# Designing a minibinder against ribosomal protein uL30

The starting design is a helical minibinder of 93 residues, set against uL30, a protein of the large ribosomal subunit from Actinomycetota. Every structure here is a computed model, and every outcome is a prediction from scoring such models, not a measurement.

Target sequence: MSLKVEQVKSAIGVRPAHRGTLRALGLGGIGRTNVLPDRPEIRGMIARVPHLITVTDVSEEPTARPRPVKRKGGGSQSESKSPTTQESGR

Starting design: SRREVIEQIRDDMRGLYARPQSRDELREDLRDLRDYPYYVIRRPELVDDERIKRQLYEIIDNVNIVLRSGGSARELFRELMRLLRRFIRVLQQ

Backbone model:
């Protein structure tokens, strides 16, 4: 299973850490989409920016490579035990 | 719909007023603004008038001019806000 992410709000005015997370998810502007593997590090990134994206479970293969997490102290090394919080797209 | 896009732009402007940003952050905001008119241009249900599309392309060009010319954080903030308001006016046509 894969995760389809779509950026539904622009990143104008958004904190740099959240902007970096959007880039790591392969998103670079409102309306952009990406399909990512369903892995703990991907879900952790999603949980940081739930107010800017929507997420759907899909059976598609990933369409773009996820970007590495930036080292600006926003590279969360979350435990895989933490469940993904709710999708906040609405 | 255009109303939803206008409201999102207004929300962006409120966010910019609520938190002071560094010069680098404002340059990133300008790059995001560069993609925004293109999102609208690509959606015929939002814009199907070539005159409006031309004005949207002009916003993109102005963002690039601001990014090339440089400027202090205050100058970048002023230019960003001016371009966001122009974007709203174009969408209100």

The binder lays its first two helices across two target loops, one around I12 and the other around I30. On helix 1, D12 hydrogen-bonds to target S10, and L16 rests on target I12 and G13. On helix 2, D29 hydrogen-bonds to the backbone of target G13, both D29 and D32 form salt bridges with target R19, and Y36 and Y39 lie against target I30. The binder has its own R19, in the loop between these helices, close to target R15. Each design below is made from the best one so far, called the parent.

1. D32L scores below the parent. On helix 2, the aspartate touches target A11 and pairs with target R19. Leucine gives up that salt bridge and lies against target A11, I12 and R19, while binder D11 gains a salt bridge to target K9. The added nonpolar contact apparently does not make leucine a good fit here.

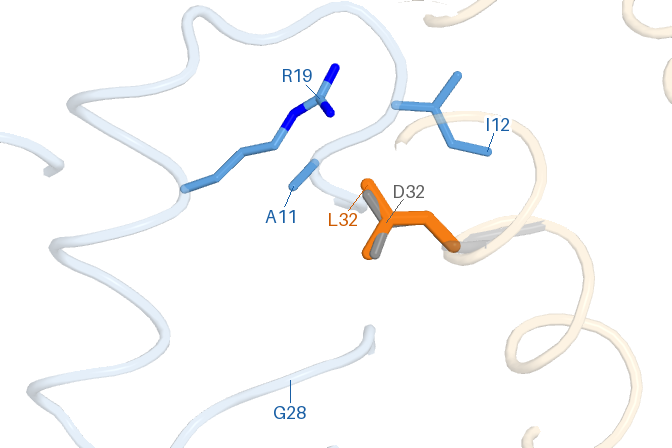
D32L near target A11, I12 and R19, with the old binder laid onto the new pose, the old side chain gray, the new one orange and target residues blue. The close-ups each come from a single predicted structure, whose polar contacts are dashed; a bond that most other predictions lack is treated as absent in the text.

2. D32A scores above the parent and takes its place. Alanine also gives up the salt bridge to target R19, and it touches target A11 and I12. Binder E28 loses its salt bridge to target R23 as well. Since leucine and alanine both remove the charge, their opposite outcomes suggest that this spot suits a nonpolar side chain provided it is small.

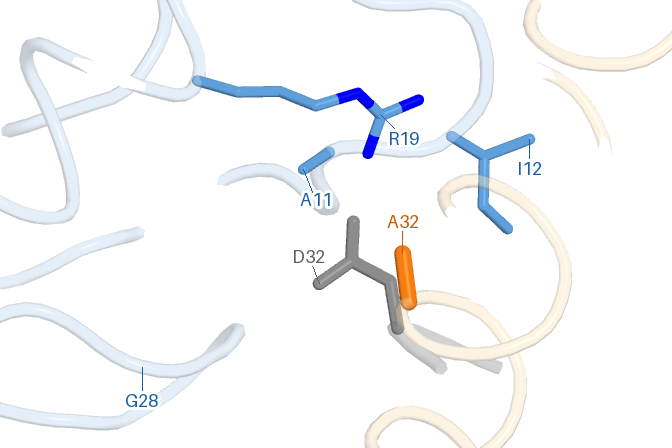
D32A beside target A11, I12, R19 and G28.

3. Q8L+Q21S+E28I+L84K scores far below the parent. In the parent, Q8 lies against target K9 and E28 against target R19, while Q21 and L84 graze target G13 and I12, respectively. The variant cannot be placed reliably, so its contacts are unknown. Losing an acid beside an arginine could hurt, as could putting lysine near an isoleucine, but no single substitution can be blamed.

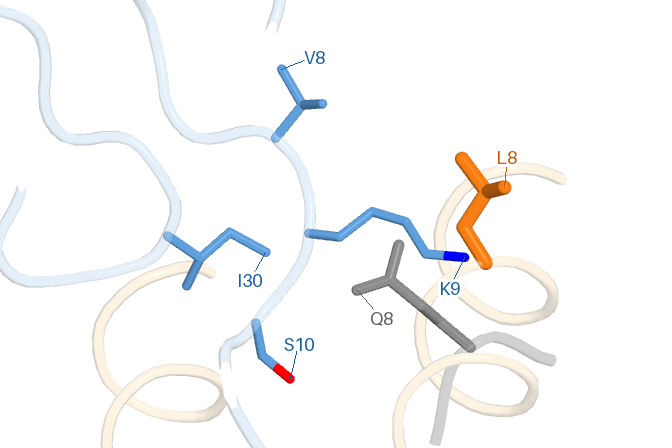
Q8L near target V8, K9 and S10, with the variant laid onto the parent's pose.

4. D12Y+R19Q+A32W+D35T also falls far below the parent. It replaces binder D12 and R19, which hydrogen-bond to target S10 and G13, along with A32 and D35, the latter now beside target G29. No trustworthy arrangement of the complex emerges. Large rings at positions 12 and 32 may crowd target I12, though their effects cannot be separated from the rest.

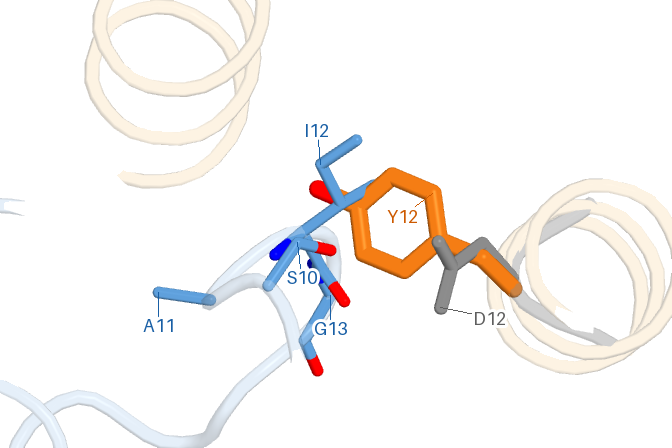
D12Y near target S10, A11, I12 and G13, with the variant laid onto the parent's pose.

5. With Q21Y+Y39W, the score drops far below the parent's. In the binder's loop, Y21 turns a marginal contact with target G13 into a closer one with a backbone hydrogen bond. On helix 2, W39 keeps the contact with target I30 but loses G31. Binder R19 also loses its hydrogen bond to target G13, and A32 comes away from target A11 and I12. The local gain seems to come at the expense of the wider fit.

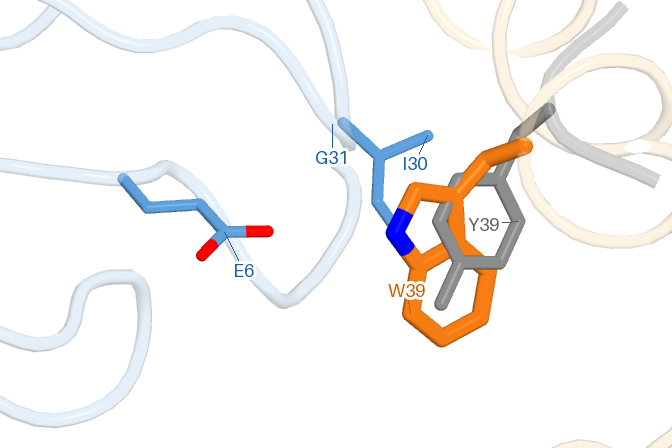
Y39W beside target E6, I30 and G31.

6. Q8E+R19H+D29S+A32D scores far below the parent. E8 adds a salt bridge to target K9, and D32 recovers the one to target R19 while leaving target I12. S29 still reaches target I12 and G13, but offers target R19 a hydrogen bond in place of a salt bridge. H19 loses the arginine's contacts with target G13 and R15, although binder L16 and Q21 gain contact with that glycine. Undoing the favorable D32A plausibly contributes, and the new salt bridges do not rescue the design.

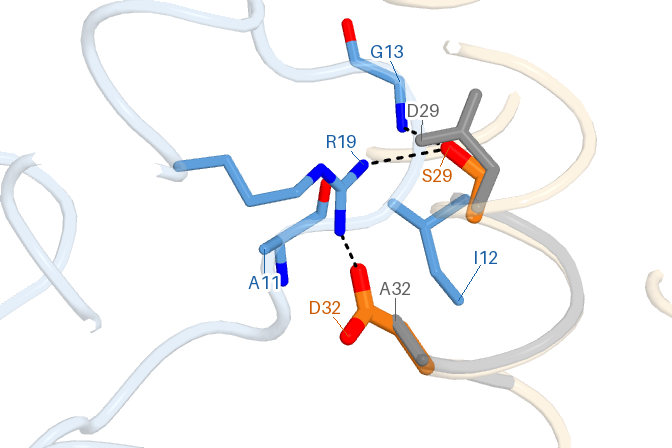
D29S+A32D near target A11, I12, G13 and R19, with the old binder laid onto the new pose.

7. L16A comes in below the parent. The leucine on helix 1 reaches target I12, whereas alanine makes no lasting contact with the target. Shortening the side chain probably leaves some of the isoleucine's nonpolar surface uncovered. Alanine suits position 32, but position 16 appears to need more reach.

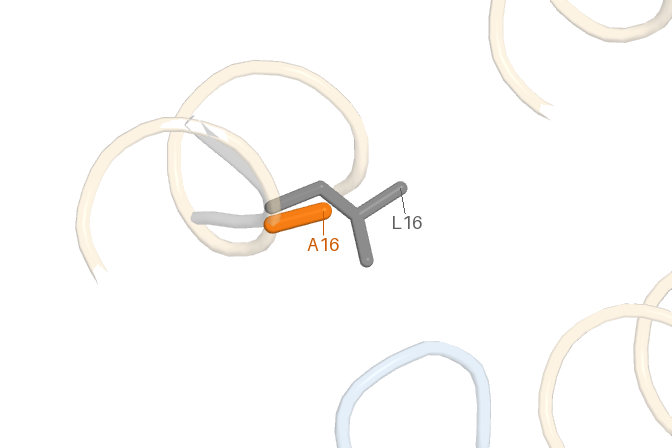
L16A, with the old binder laid onto the new pose and no target residue close enough to be drawn.

8. Y36L+P37L+E45Q scores above the parent, and all three substitutions carry forward. L36 touches target S10 and I30 just as the tyrosine does, and positions 37 and 45 have no stable target contact before or after. Binder Q8 gains a hydrogen bond to target S10. Proline lacks the backbone NH that a helix uses for hydrogen bonding, so replacing it may steady helix 2, but this design does not isolate that effect.

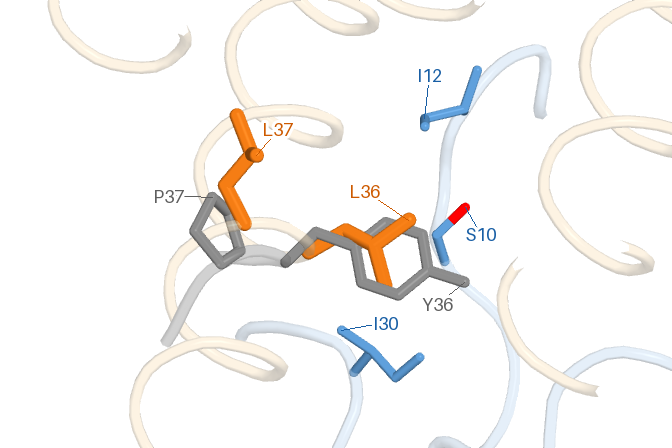
Y36L+P37L with target S10, I12 and I30.

9. D12S lands far below the parent. The aspartate hydrogen-bonds to target S10 and rests against target I12, and with serine the binder's position becomes uncertain. Serine is shorter and uncharged, so it may be unable to keep a link to target S10 on which this particular parent depends.

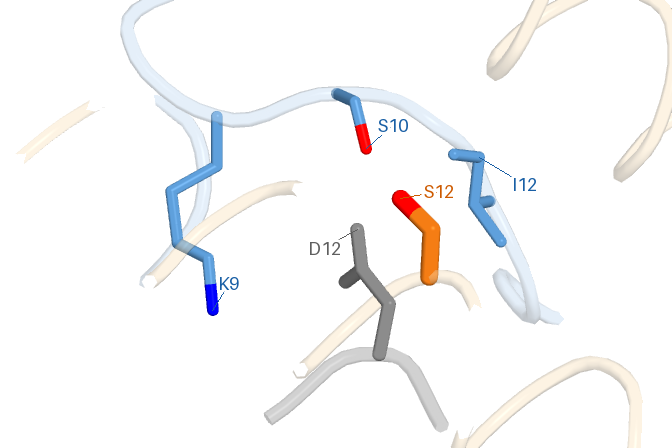
D12S near target K9, S10 and I12, with the variant laid onto the parent's pose.

10. D11A+R19I+L33D scores far below the parent. Beforehand, D11 brushes target K9, binder R19 meets target G13 and R15, and L33 sits against target I12. The new complex is too uncertain to yield contacts. A carboxylate beside target I12 is a reasonable suspect, because burying an unpaired charge is costly, but isoleucine also lacks the arginine's hydrogen-bonding group.

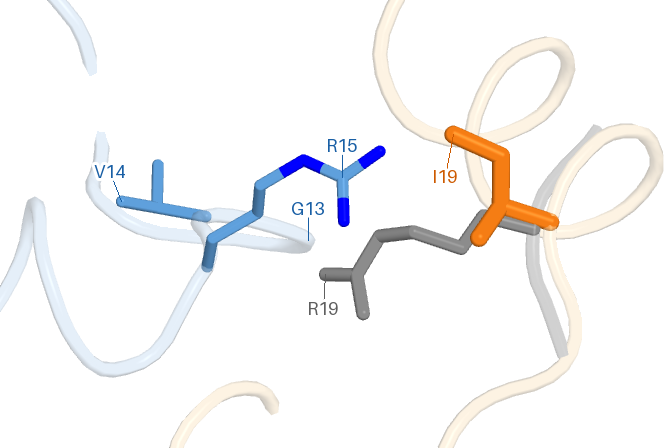
Binder R19I near target G13, V14 and R15, with the variant laid onto the parent's pose.

11. Q8F+L16M puts the score far below the parent's. F8 stays against target K9 but loses the glutamine's hydrogen bonds to target S10, and binder D12 loses its bond to that serine too. M16 makes fuller contact with target I12 and G13, which L16 only skims in this parent. The likeliest reading is that closer packing cannot repay the lost polar bonds.

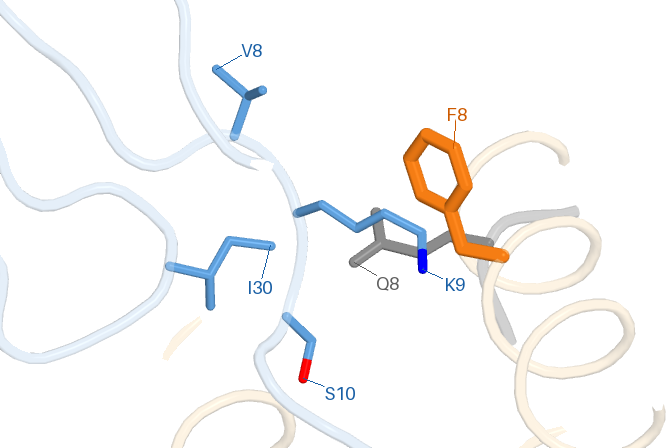
Q8F beside target V8, K9, S10 and I30.

12. Q8W+E25W likewise scores far below the parent. It replaces the glutamine bonded to target S10 and the helix 2 glutamate lying against target P16, and the variant has no dependable placement. Tryptophan cannot reproduce the bonding of glutamine's amide, which fits design 11, although bulk at position 25 could also matter.

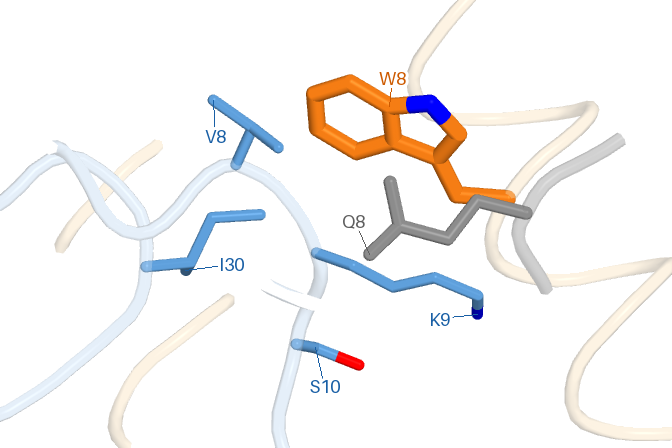
Q8W with target V8, K9, S10 and I30.

13. E25L+D29E+L36H ends up far below the parent. In the parent, E25 touches target P16, L36 touches target S10 and I30, and D29 engages target I12, G13 and R19 together. The new contacts cannot be established. Glutamate keeps the charge at position 29, but its extra methylene may spoil the geometry, and either of the other substitutions could share responsibility.

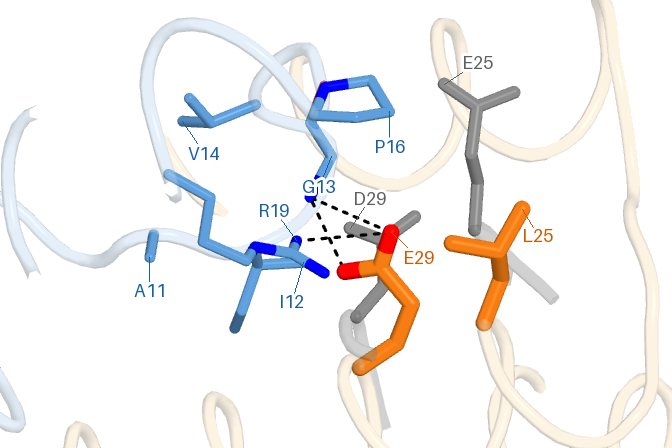
E25L+D29E with target I12, G13, P16 and R19.

14. E4A+G15A scores above the parent and is kept. Neither helix 1 position holds a steady contact with the target, before or after, although neighboring L16 now settles against target G13. Direct contacts explain little here. Alanine favors a helix much more than glycine does, so a better-formed helix 1 is one possibility, but the credit belongs to the pair.

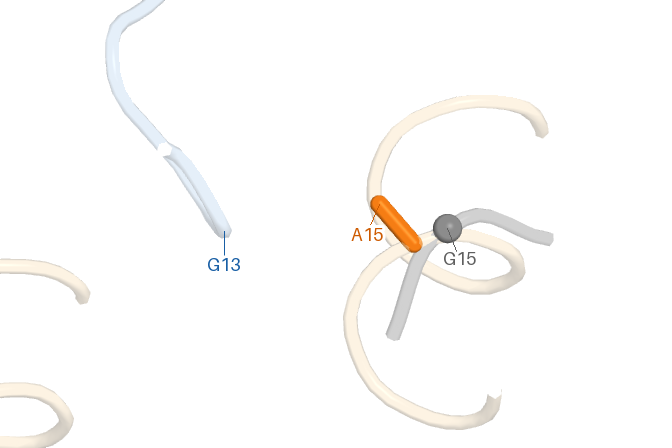
G15A with target G13.

15. D12S+D24A+D35H+G71L scores above the parent and becomes the new one. Where D35 only grazes the target, H35 lies against target G29, I30 and R32 and hydrogen-bonds to the I30 backbone. S12 exchanges the aspartate's bond to target S10 for one to the backbone of target I12. Positions 24 and 71 stay out of steady contact. Elsewhere, Q8 gains a bond to the backbone of target V8, D29 and L84 gain contact with target I12, and L36 leaves target S10. D12S, so costly alone in design 9, is tolerated in this setting, perhaps because of the histidine's contacts or the alanines now in helix 1.

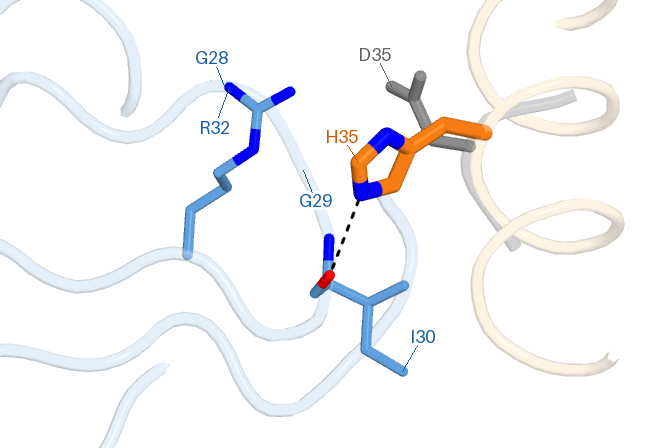
D35H beside target G28, G29, I30 and R32.

16. R19D+H35L scores below the parent. Binder D19 replaces a close approach of positive charges with a salt bridge to target R15, which would ordinarily be favorable. L35, however, loses the histidine's backbone hydrogen bond and its contacts with target I30 and R32, and merely brushes target G28 and G29. That loss probably outweighs the new charge pair, though neither substitution is tested alone.

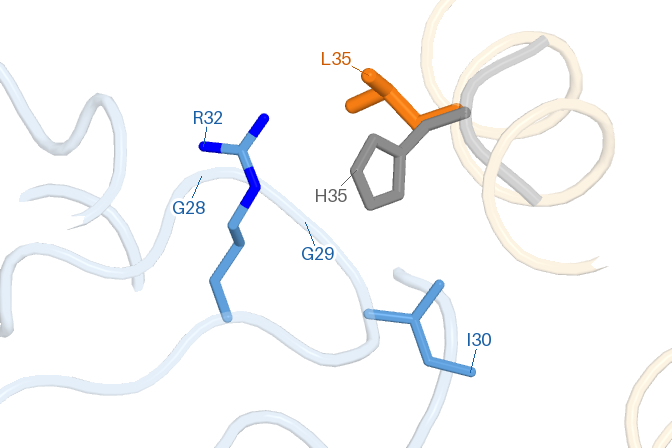
H35L beside target G28, G29, I30 and R32.

The best design overall is design 15, which scores far above the start and has a confidently predicted interface. It carries E4A+D12S+G15A+D24A+A32 in place of D32, together with D35H+Y36L+P37L+E45Q+G71L.

Final design: SRRAVIEQIRDSMRALYARPQSRAELREDLRALRHLLYYVIRRPQLVDDERIKRQLYEIIDNVNIVLRSGLSARELFRELMRLLRRFIRVLQQ

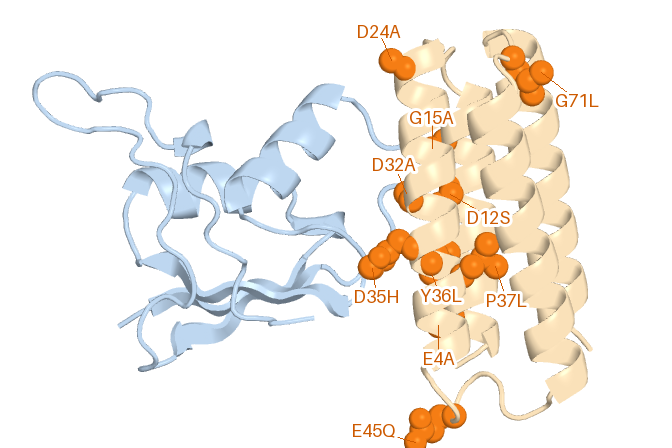
The whole final complex, with the target pale blue, the binder pale orange and side chains that differ from the start as orange spheres.

The predictions favor a binder that surrounds target I12 with nonpolar side chains of suitable size: a small alanine at position 32 and leucines at 33 and 84, with L16 reaching the same loop. Around this patch they favor polar groups that meet the target's backbone, with Q8 bonding to target V8 and S10, and D29 bonding to target G13 while pairing with target R19. Position 12 suits a short hydrogen-bonding residue, with the choice of aspartate or serine depending on the rest of the binder. At the loop around target I30, the favored arrangement has H35 bonding to the backbone while L36 and Y39 rest against the isoleucine. Helix-friendly residues at positions 15 and 37 may support both patches.

The predictions disfavor leucine at position 32 and alanine at 16. Designs with aromatic rings at 8 or 12, tryptophan at 32 or 39, charges at 33 or 84, or a replacement for D29 also score poorly, though that evidence comes from combined substitutions. Above all, the predictions argue against giving up close fit or backbone hydrogen bonds for the sake of an extra salt bridge.